How does a nanobody grip a patch made mostly of loops, where oily side chains lie among charged and polar ones? This site on GrlR, a bacterial negative regulator of type III secretion, poses that problem: burying nonpolar surface pays, but stripping water from an unpartnered charge costs. Every structure and binding outcome here is a model's prediction, not an assay result.

The target sequence: MREGLYKVQFRTQLGDGAGVFVLCDGRILGGDSIMYFTGAYNDKDGQFTADVHAIRHTASPNNFSVFGADDIHVHLSGTTVGDSGQVIGKADEAPKVDFQAIFSRVADL

The starting nanobody: QVQLVESGGGLVQAEGSLRLSCLVSGDIDDVYIMGWYRQAPGKQREFVARIDITDRTYYADSVRGRFTISKDNSKKTLYLQMGSLQPEDTAVYYCRLISSGSYWGQGTQVTVSS

Predicted complex (target, then binder):
């Protein structure tokens, strides 16, 4: 994956969401309207992995992350082709939640 | 589909206690969040308490230390133990379940007299 700014669309049993993230120097940093996340990624031969820590950034009693928790560690794996990719994920704190996402590059750093 | 039925409301004197129950019926996913909200006359519905997917509990500041949320998965029931009740706790209390959609019960009236 080229370094850059990416858009992401994601889904679990609890709903859908969208966000943005940066890939830079082995780091992944991003967020959506509810959560921010930080972590590390690796992309080797079209195999993408990432480990992210997602934390609620804004108090909102009516809005919940697609993981249903405010502080979680998510392990992502999937494939990339060019500037796009798709992943599935699992959170340590919510192992029954099935996460999936697609992402594509929208800007240079 | 999914139905939520609250019970346990009523009239209680200040400093008293009540326990609210919310029975969940219907076919629901194993992945959901539940909580309690309340609405006093002339006010917007406000958050009271929540259990998230990791079983962590969250409370509004106005009830922290006085109210306890809990659940019994075998009975498909959410509880709200309310202690040290005050007249400002007077409201209709609603149970909420969030899964692929958002579901509300019809509410149960709690009235706290001085």
């Amino acid at each position: 994956m080229r370094e850059g700014l990416y858009k992401v669309q994601f889904r679990t049993q609890l709903g859908d969401g969208a966000g943005v993230f940066v890939l830079c120097d082995g780091r992944i940093l991003g967020g959506d309207s509810i959560m921010y996340f930080t972590g590390a990624y690796n992309d080797k031969d079209g195999q993408f992995t990432a480990d992210v820590h997602a934390i609620r950034h804004t108090a909102s009693p009516n809005n919940f992350s697609v993981f249903g928790a405010d502080d979680i560690h998510v392990h992502l794996s999937g494939t990339t082709v060019g500037d796009s990719g798709q992943v599935i994920g699992k959170a340590d704190e919510a192992p029954k939640v099935d996460f999936q996402a697609i992402f594509s590059r929208v800007a240079d750093l | 589909q999914v139905q939520l039925v609250e019970s346990g409301g009523g009239l209680v004197q200040a400093e008293g206690s009540l326990r609210l129950s919310c029975l969940v019926s219907g076919d629901i996913d194993d992945v959901y969040i539940m909580g309690w909200y309340r609405q006093a006359p002339g006010k917007q519905r406000e958050f009271v308490a929540r259990i998230d997917i990791t079983d962590r509990t969250y409370y509004a500041d106005s009830v922290r230390g006085r109210f306890t949320i809990s659940k019994d998965n075998s009975k498909k029931t959410l509880y709200l133990q309310m202690g040290s009740l005050q007249p400002e706790d007077t409201a209709v209390y609603y149970c909420r379940l969030i899964s692929s959609g958002s579901y509300w019960g019809q509410g149960t009236q709690v009235t706290v007299s001085s």

Numbering is sequential along each chain, not by an antibody scheme. Each mutant is compared with the parent sequence, the best design so far, which changes only when a mutant surpasses it.

## Methionine at 33

What does methionine in place of Ile33 do in CDR1? Predicted affinity decreases sharply. Isoleucine rests against the target's Leu14 and Phe64, while the mutant cannot be placed reliably, leaving no contacts to explain the loss.

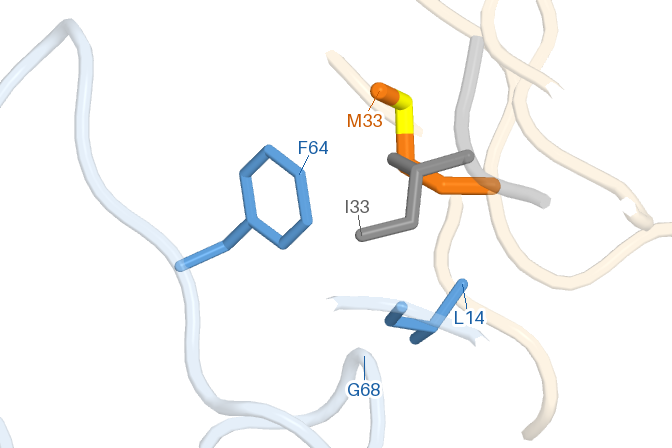
Methionine (orange) in place of Ile33 (gray), with target Leu14, Phe64 and Gly68 (blue). These views use one predicted model apiece and draw its polar contacts as dashes; the text follows the consensus of the predictions, so the two can differ.

## Leucine at 53

Does leucine in place of Ile53 matter in CDR2? It is predicted to be neutral. The backbone hydrogen bond to target Gly68 survives, though packing on target Ala94 is lost and binder Arg50 leaves target Phe64.

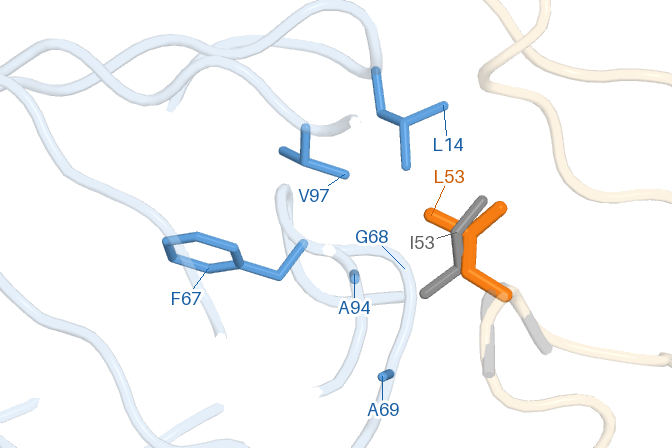
Leucine in place of Ile53, with target Gly68 and Ala94.

## Serine at 52

What about serine in place of Asp52 in CDR2? It is expected to hurt badly. Aspartate only grazes target Gly68, Ala69 and Asp70, yet no convincing complex emerges with serine. Perhaps aspartate supports the loop's shape.

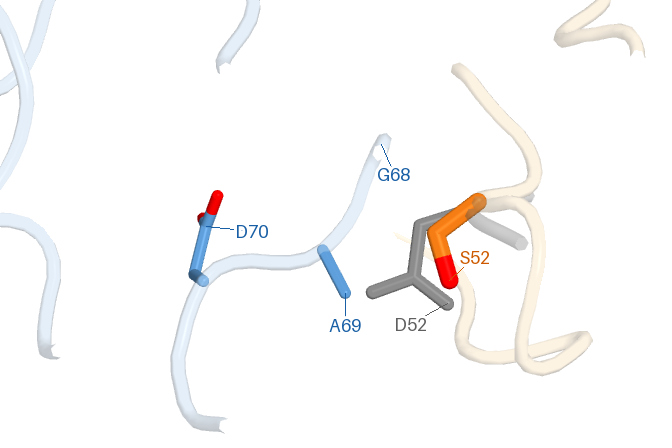
Serine in place of Asp52, with target Gly68, Ala69 and Asp70.

## Asparagine at 52

And asparagine in place of Asp52? Predicted affinity is lower, although asparagine settles against target Gly68. The loss is milder than with serine, suggesting that both aspartate's shape and its charge matter.

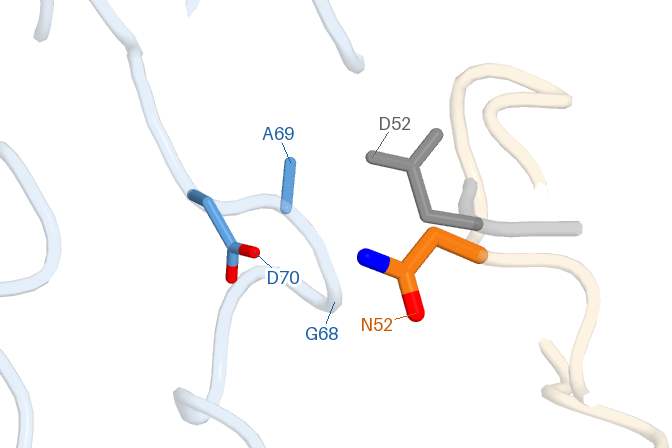
Asparagine in place of Asp52, with target Gly68, Ala69 and Asp70.

## Glycine at 50

How does CDR2 fare with glycine in place of Arg50? Predicted affinity decreases. Glycine removes a positive charge near target Arg56 but gives up packing on target Phe64. Binder Asp52 gains contact with target Phe64 and Gly68, apparently too little to compensate.

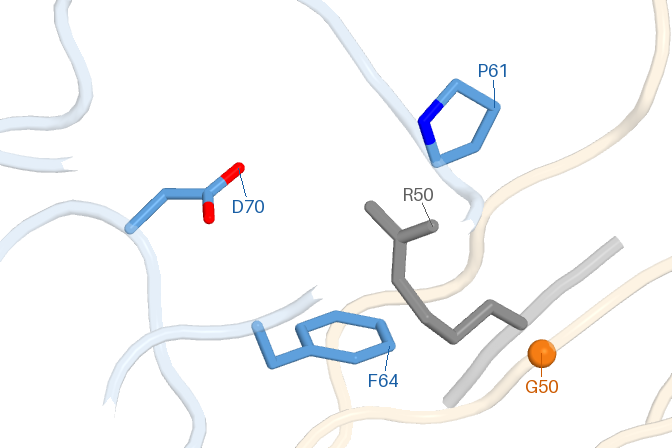
Glycine in place of Arg50, with target Pro61, Phe64 and Asp70.

## Phenylalanine at 53

What follows from phenylalanine in place of Ile53? It is predicted to be strongly deleterious. Isoleucine fits against target Gly68 and Ala94, whereas the mutant finds no dependable position. The rigid ring may be too bulky.

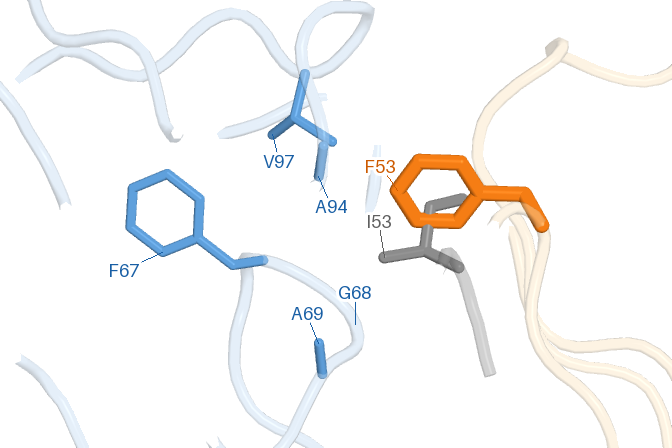
Phenylalanine in place of Ile53, overlaid on the parent's pose, with target Gly68 and Ala94.

## Isoleucine at 31

Does isoleucine in place of Val31, in CDR1, change anything? It is expected to hurt. Both residues lie against target Gln13, Leu14, Lys96 and Val97, so the contacts do not explain the loss.

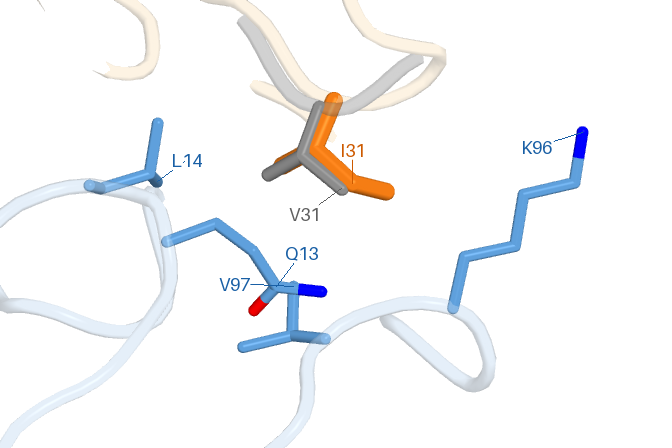
Isoleucine in place of Val31, with target Gln13, Leu14, Lys96 and Val97.

## Threonine at 99

What does threonine in place of Ser99 do in CDR3? Predicted affinity is essentially unchanged. Either residue merely brushes target Gln13 and Leu14, so the added methyl group seems to have little to do.

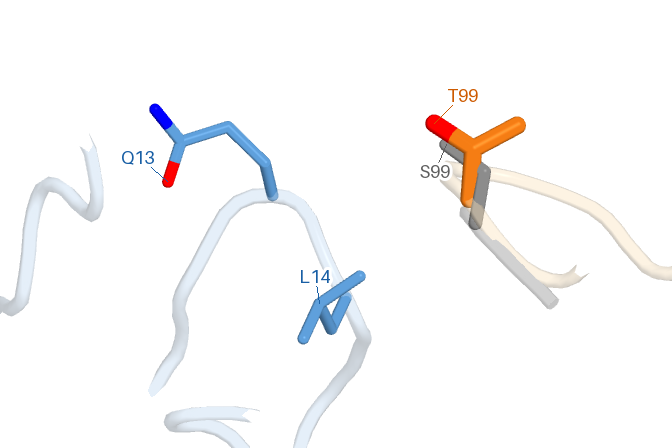
Threonine in place of Ser99, with target Gln13 and Leu14.

## Positions 29, 52 and 98

What if each CDR changes, with serine in place of Asp29, serine in place of Asp52 and valine in place of Ile98? Predicted affinity is far lower. In the parent sequence, the aspartates touch the target lightly and Ile98 meets its Phe64; the mutant has no reliable pose. Serine at 52 hurt alone and may suffice to explain this.

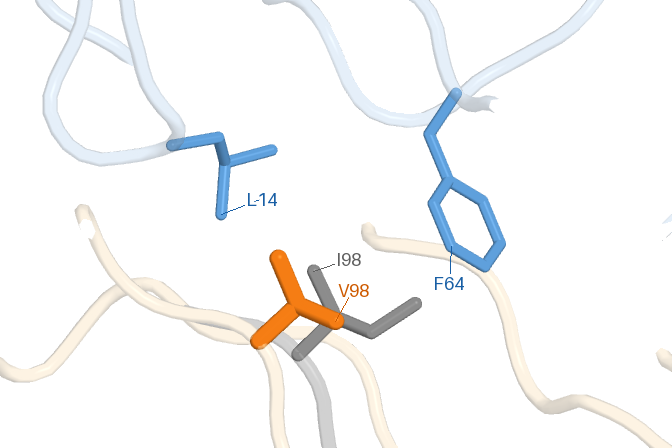
Valine in place of Ile98, with target Leu14 and Phe64.

## Tyrosine at 100

How does CDR3 fare with tyrosine in place of Ser100? Predicted affinity increases, and this mutant becomes the parent sequence. Serine scarcely reached target Gln13; tyrosine lies against it, and their backbones share a hydrogen bond. Binder Asp52 and Ile98 also gain packing on target Gly68 and Leu14, respectively, suggesting a closer overall fit.

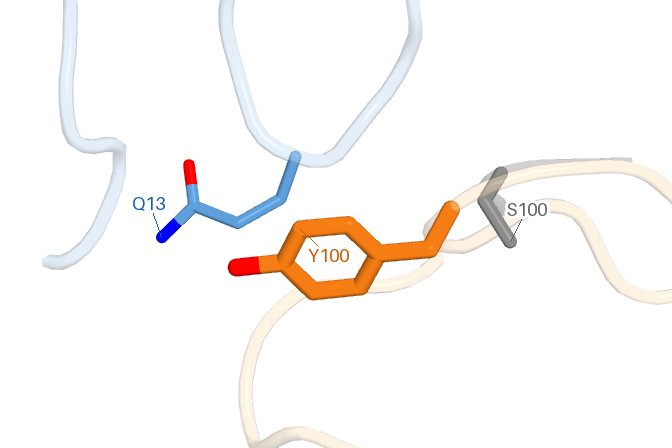
Tyrosine in place of Ser100, with target Gln13.

## Leucine at 58

What about leucine in place of Tyr58 in CDR2? The substitution is predicted to be neutral. Tyrosine's hydrogen bond and packing with target Asp70 dwindle to a light touch, and binder Asp52 loses its packing on target Gly68. These contacts appear dispensable.

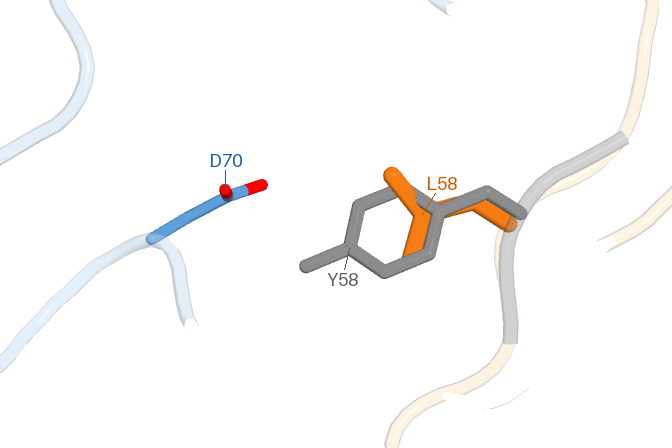
Leucine in place of Tyr58, with target Asp70.

## Glutamate at 53

What comes of glutamate in place of Ile53? Predicted affinity decreases. The backbone bond to target Gly68 and the packing on Gly68 and Ala94 vanish, as does binder Tyr58's hydrogen bond to target Asp70. A charge probably suits this nonpolar spot poorly.

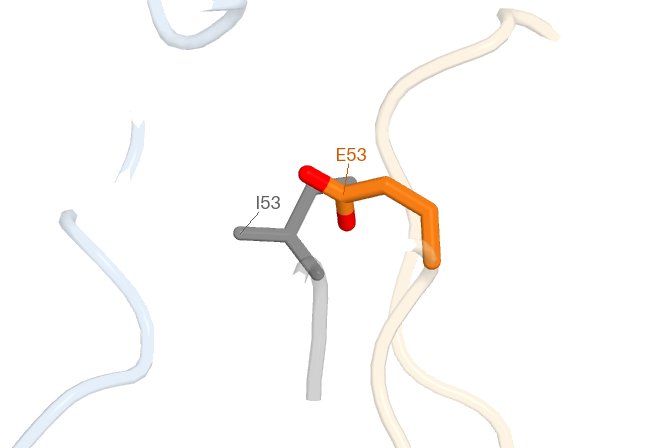
Glutamate in place of Ile53, with the old binder overlaid on the new pose and no target residue close enough to draw.

## Phenylalanine at 33

How does phenylalanine in place of Ile33 compare? It is predicted to be deleterious. The ring keeps target Leu14 and Phe64 and reaches Gly68, but binder Arg50 loses its packing on Phe64, possibly through crowding.

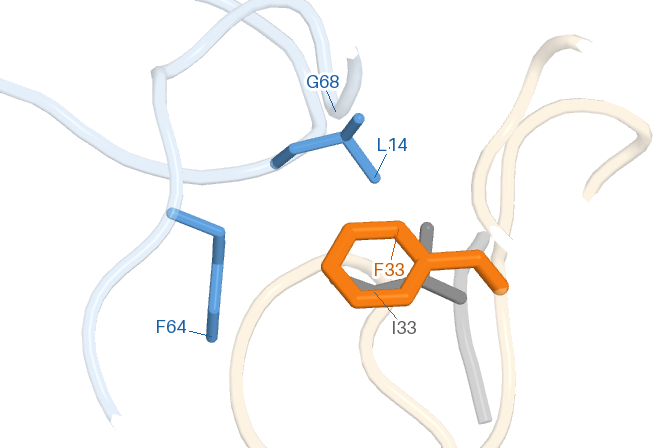
Phenylalanine in place of Ile33, with target Leu14, Phe64 and Gly68.

## Positions 29, 33 and 50

What happens with histidine in place of Asp29, tryptophan in place of Ile33 and isoleucine in place of Arg50? Predicted affinity decreases steeply. Position 29 still skims target Gln13, 33 still meets Leu14 and Phe64, and 50 still meets Phe64. However, arginine's hydrogen bond to the target's Pro61 backbone disappears, and binder Ile98 leaves Phe64. No single substitution can be blamed.

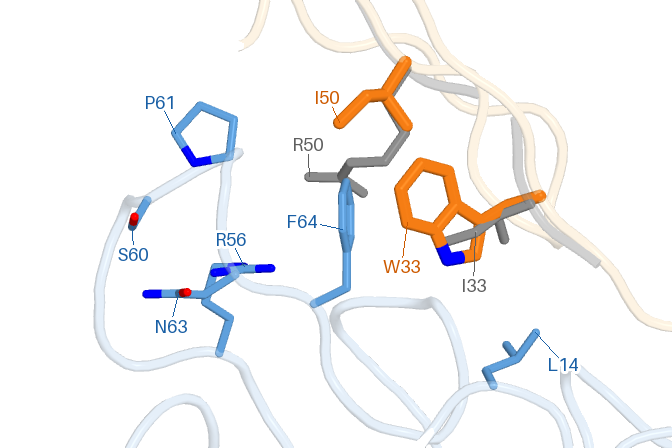
Isoleucine in place of Arg50 and tryptophan in place of Ile33, with target Leu14, Pro61 and Phe64.

## Positions 32, 53 and 99

What about valine in place of CDR1's Tyr32, tryptophan in place of Ile53 and tyrosine in place of Ser99? Together they are expected to hurt greatly, and no trustworthy pose emerges. Tyr32 and Ser99 only grazed the target, while Ile53 held its Gly68. Tryptophan is a plausible but unproven cause, given phenylalanine's result there.

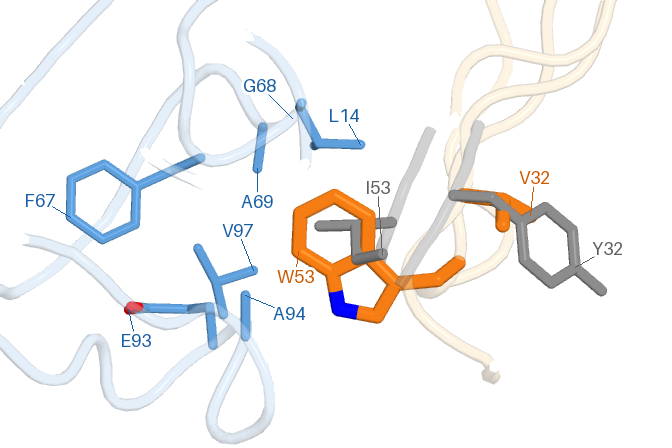
Tryptophan in place of Ile53 and valine in place of Tyr32, overlaid on the parent's pose, with target Leu14, Gly68 and Ala94.

## Serine at 54

Does serine in place of Thr54 matter in CDR2? Predicted affinity is lower. Threonine lightly touches target Gly68, Ala69 and Glu93, whereas serine hydrogen-bonds to the Glu93 backbone. That apparent gain leaves the decline unexplained.

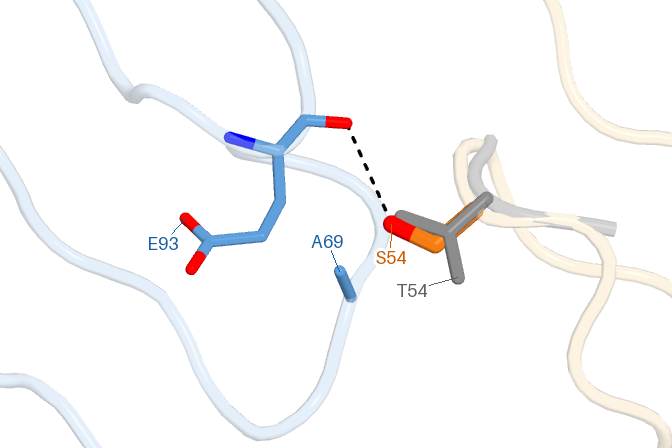
Serine in place of Thr54, with target Ala69 and Glu93.

## Positions 31, 52 and 100

How do isoleucine in place of Val31, asparagine in place of Asp52 and lysine in place of Tyr100 combine? Predicted affinity is much lower, with no credible pose. The first two each hurt alone, and the third removes the ring lying against target Gln13, so the losses may accumulate.

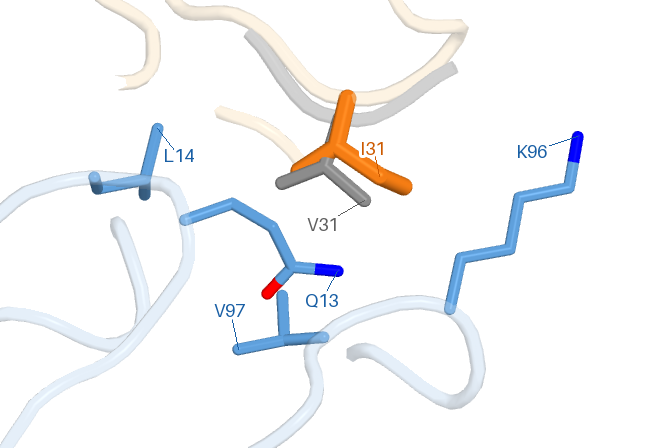
Isoleucine in place of Val31, with target Gln13, Leu14, Lys96 and Val97.

## Positions 33, 53 and 99

What comes of methionine in place of Ile33, methionine in place of Ile53 and asparagine in place of Ser99? The combination is predicted to be beneficial, and all three enter the parent sequence. Met33 keeps target Leu14 and Phe64 and adds Gly68. Met53 retains the backbone bond to target Gly68 and trades Ala94 for Leu14, while Asn99, like serine, only brushes target Gln13.

Methionine at 33 was strongly deleterious alone in the starting design, so its effect seems to depend on its neighbours. The flexible methionines may fit together, but no substitution can be credited separately.

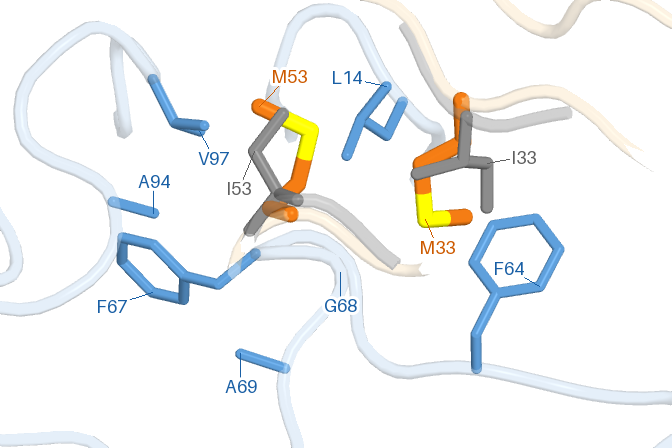
Methionines in place of Ile53 and Ile33, with target Leu14, Phe64 and Gly68.

## Leucine at 29

What does leucine in place of Asp29 do in CDR1? Predicted affinity increases, and the substitution is kept. Aspartate hardly touched target Gln13, leucine makes no lasting contact, and binder Asp30 loses its packing and salt bridge with target Lys96. The contacts do not account for the gain.

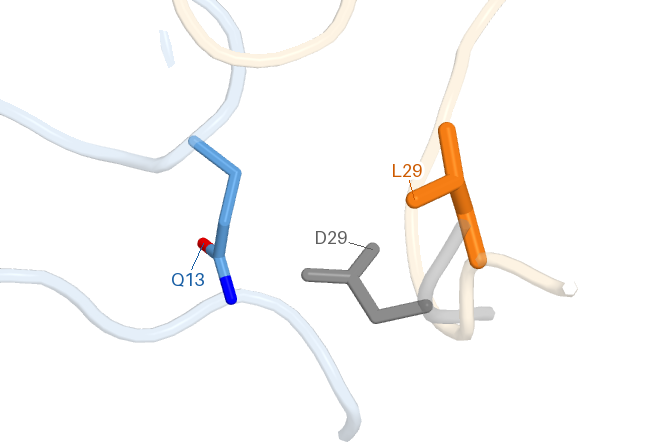
Leucine in place of Asp29, with target Gln13.

## The resulting design

Which design is best overall? The last mutant, carrying Leu29, Met33, Met53, Asn99 and Tyr100, has a confidently modelled interface and far higher predicted affinity than the start.

Its sequence: QVQLVESGGGLVQAEGSLRLSCLVSGDILDVYMMGWYRQAPGKQREFVARIDMTDRTYYADSVRGRFTISKDNSKKTLYLQMGSLQPEDTAVYYCRLINYGSYWGQGTQVTVSS

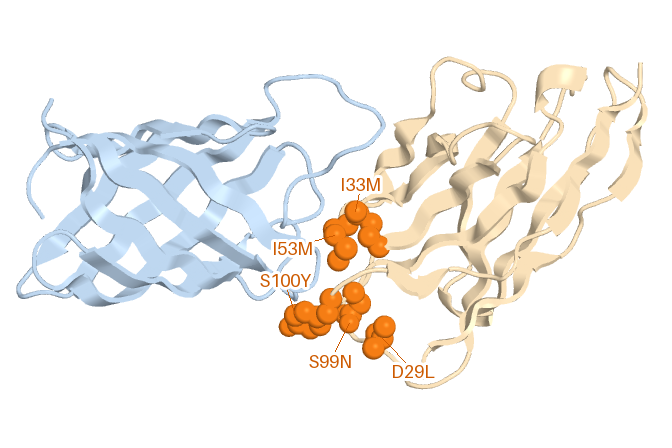
The final complex, with the target pale blue, the binder pale orange and the side chains that differ from the start as orange spheres.

What does this target want from a binder? The predictions favor moderately sized nonpolar side chains around its Leu14, Phe64 and Gly68, supplied by binder Val31, Met33, Met53 and Ile98. Backbone hydrogen bonds join binder Met53 to target Gly68 and binder Tyr100 to target Gln13. Binder Arg50 covers target Phe64 and bonds to the Pro61 and Asn63 backbones. The predictions favor keeping it and Asp52, despite nearby like charges, along with Thr54, while position 58 tolerates leucine.

They disfavor aromatic rings at binder positions 33 and 53, glutamate at 53 and isoleucine at 31. Methionine at 33 is favored only in the company of the other substitutions.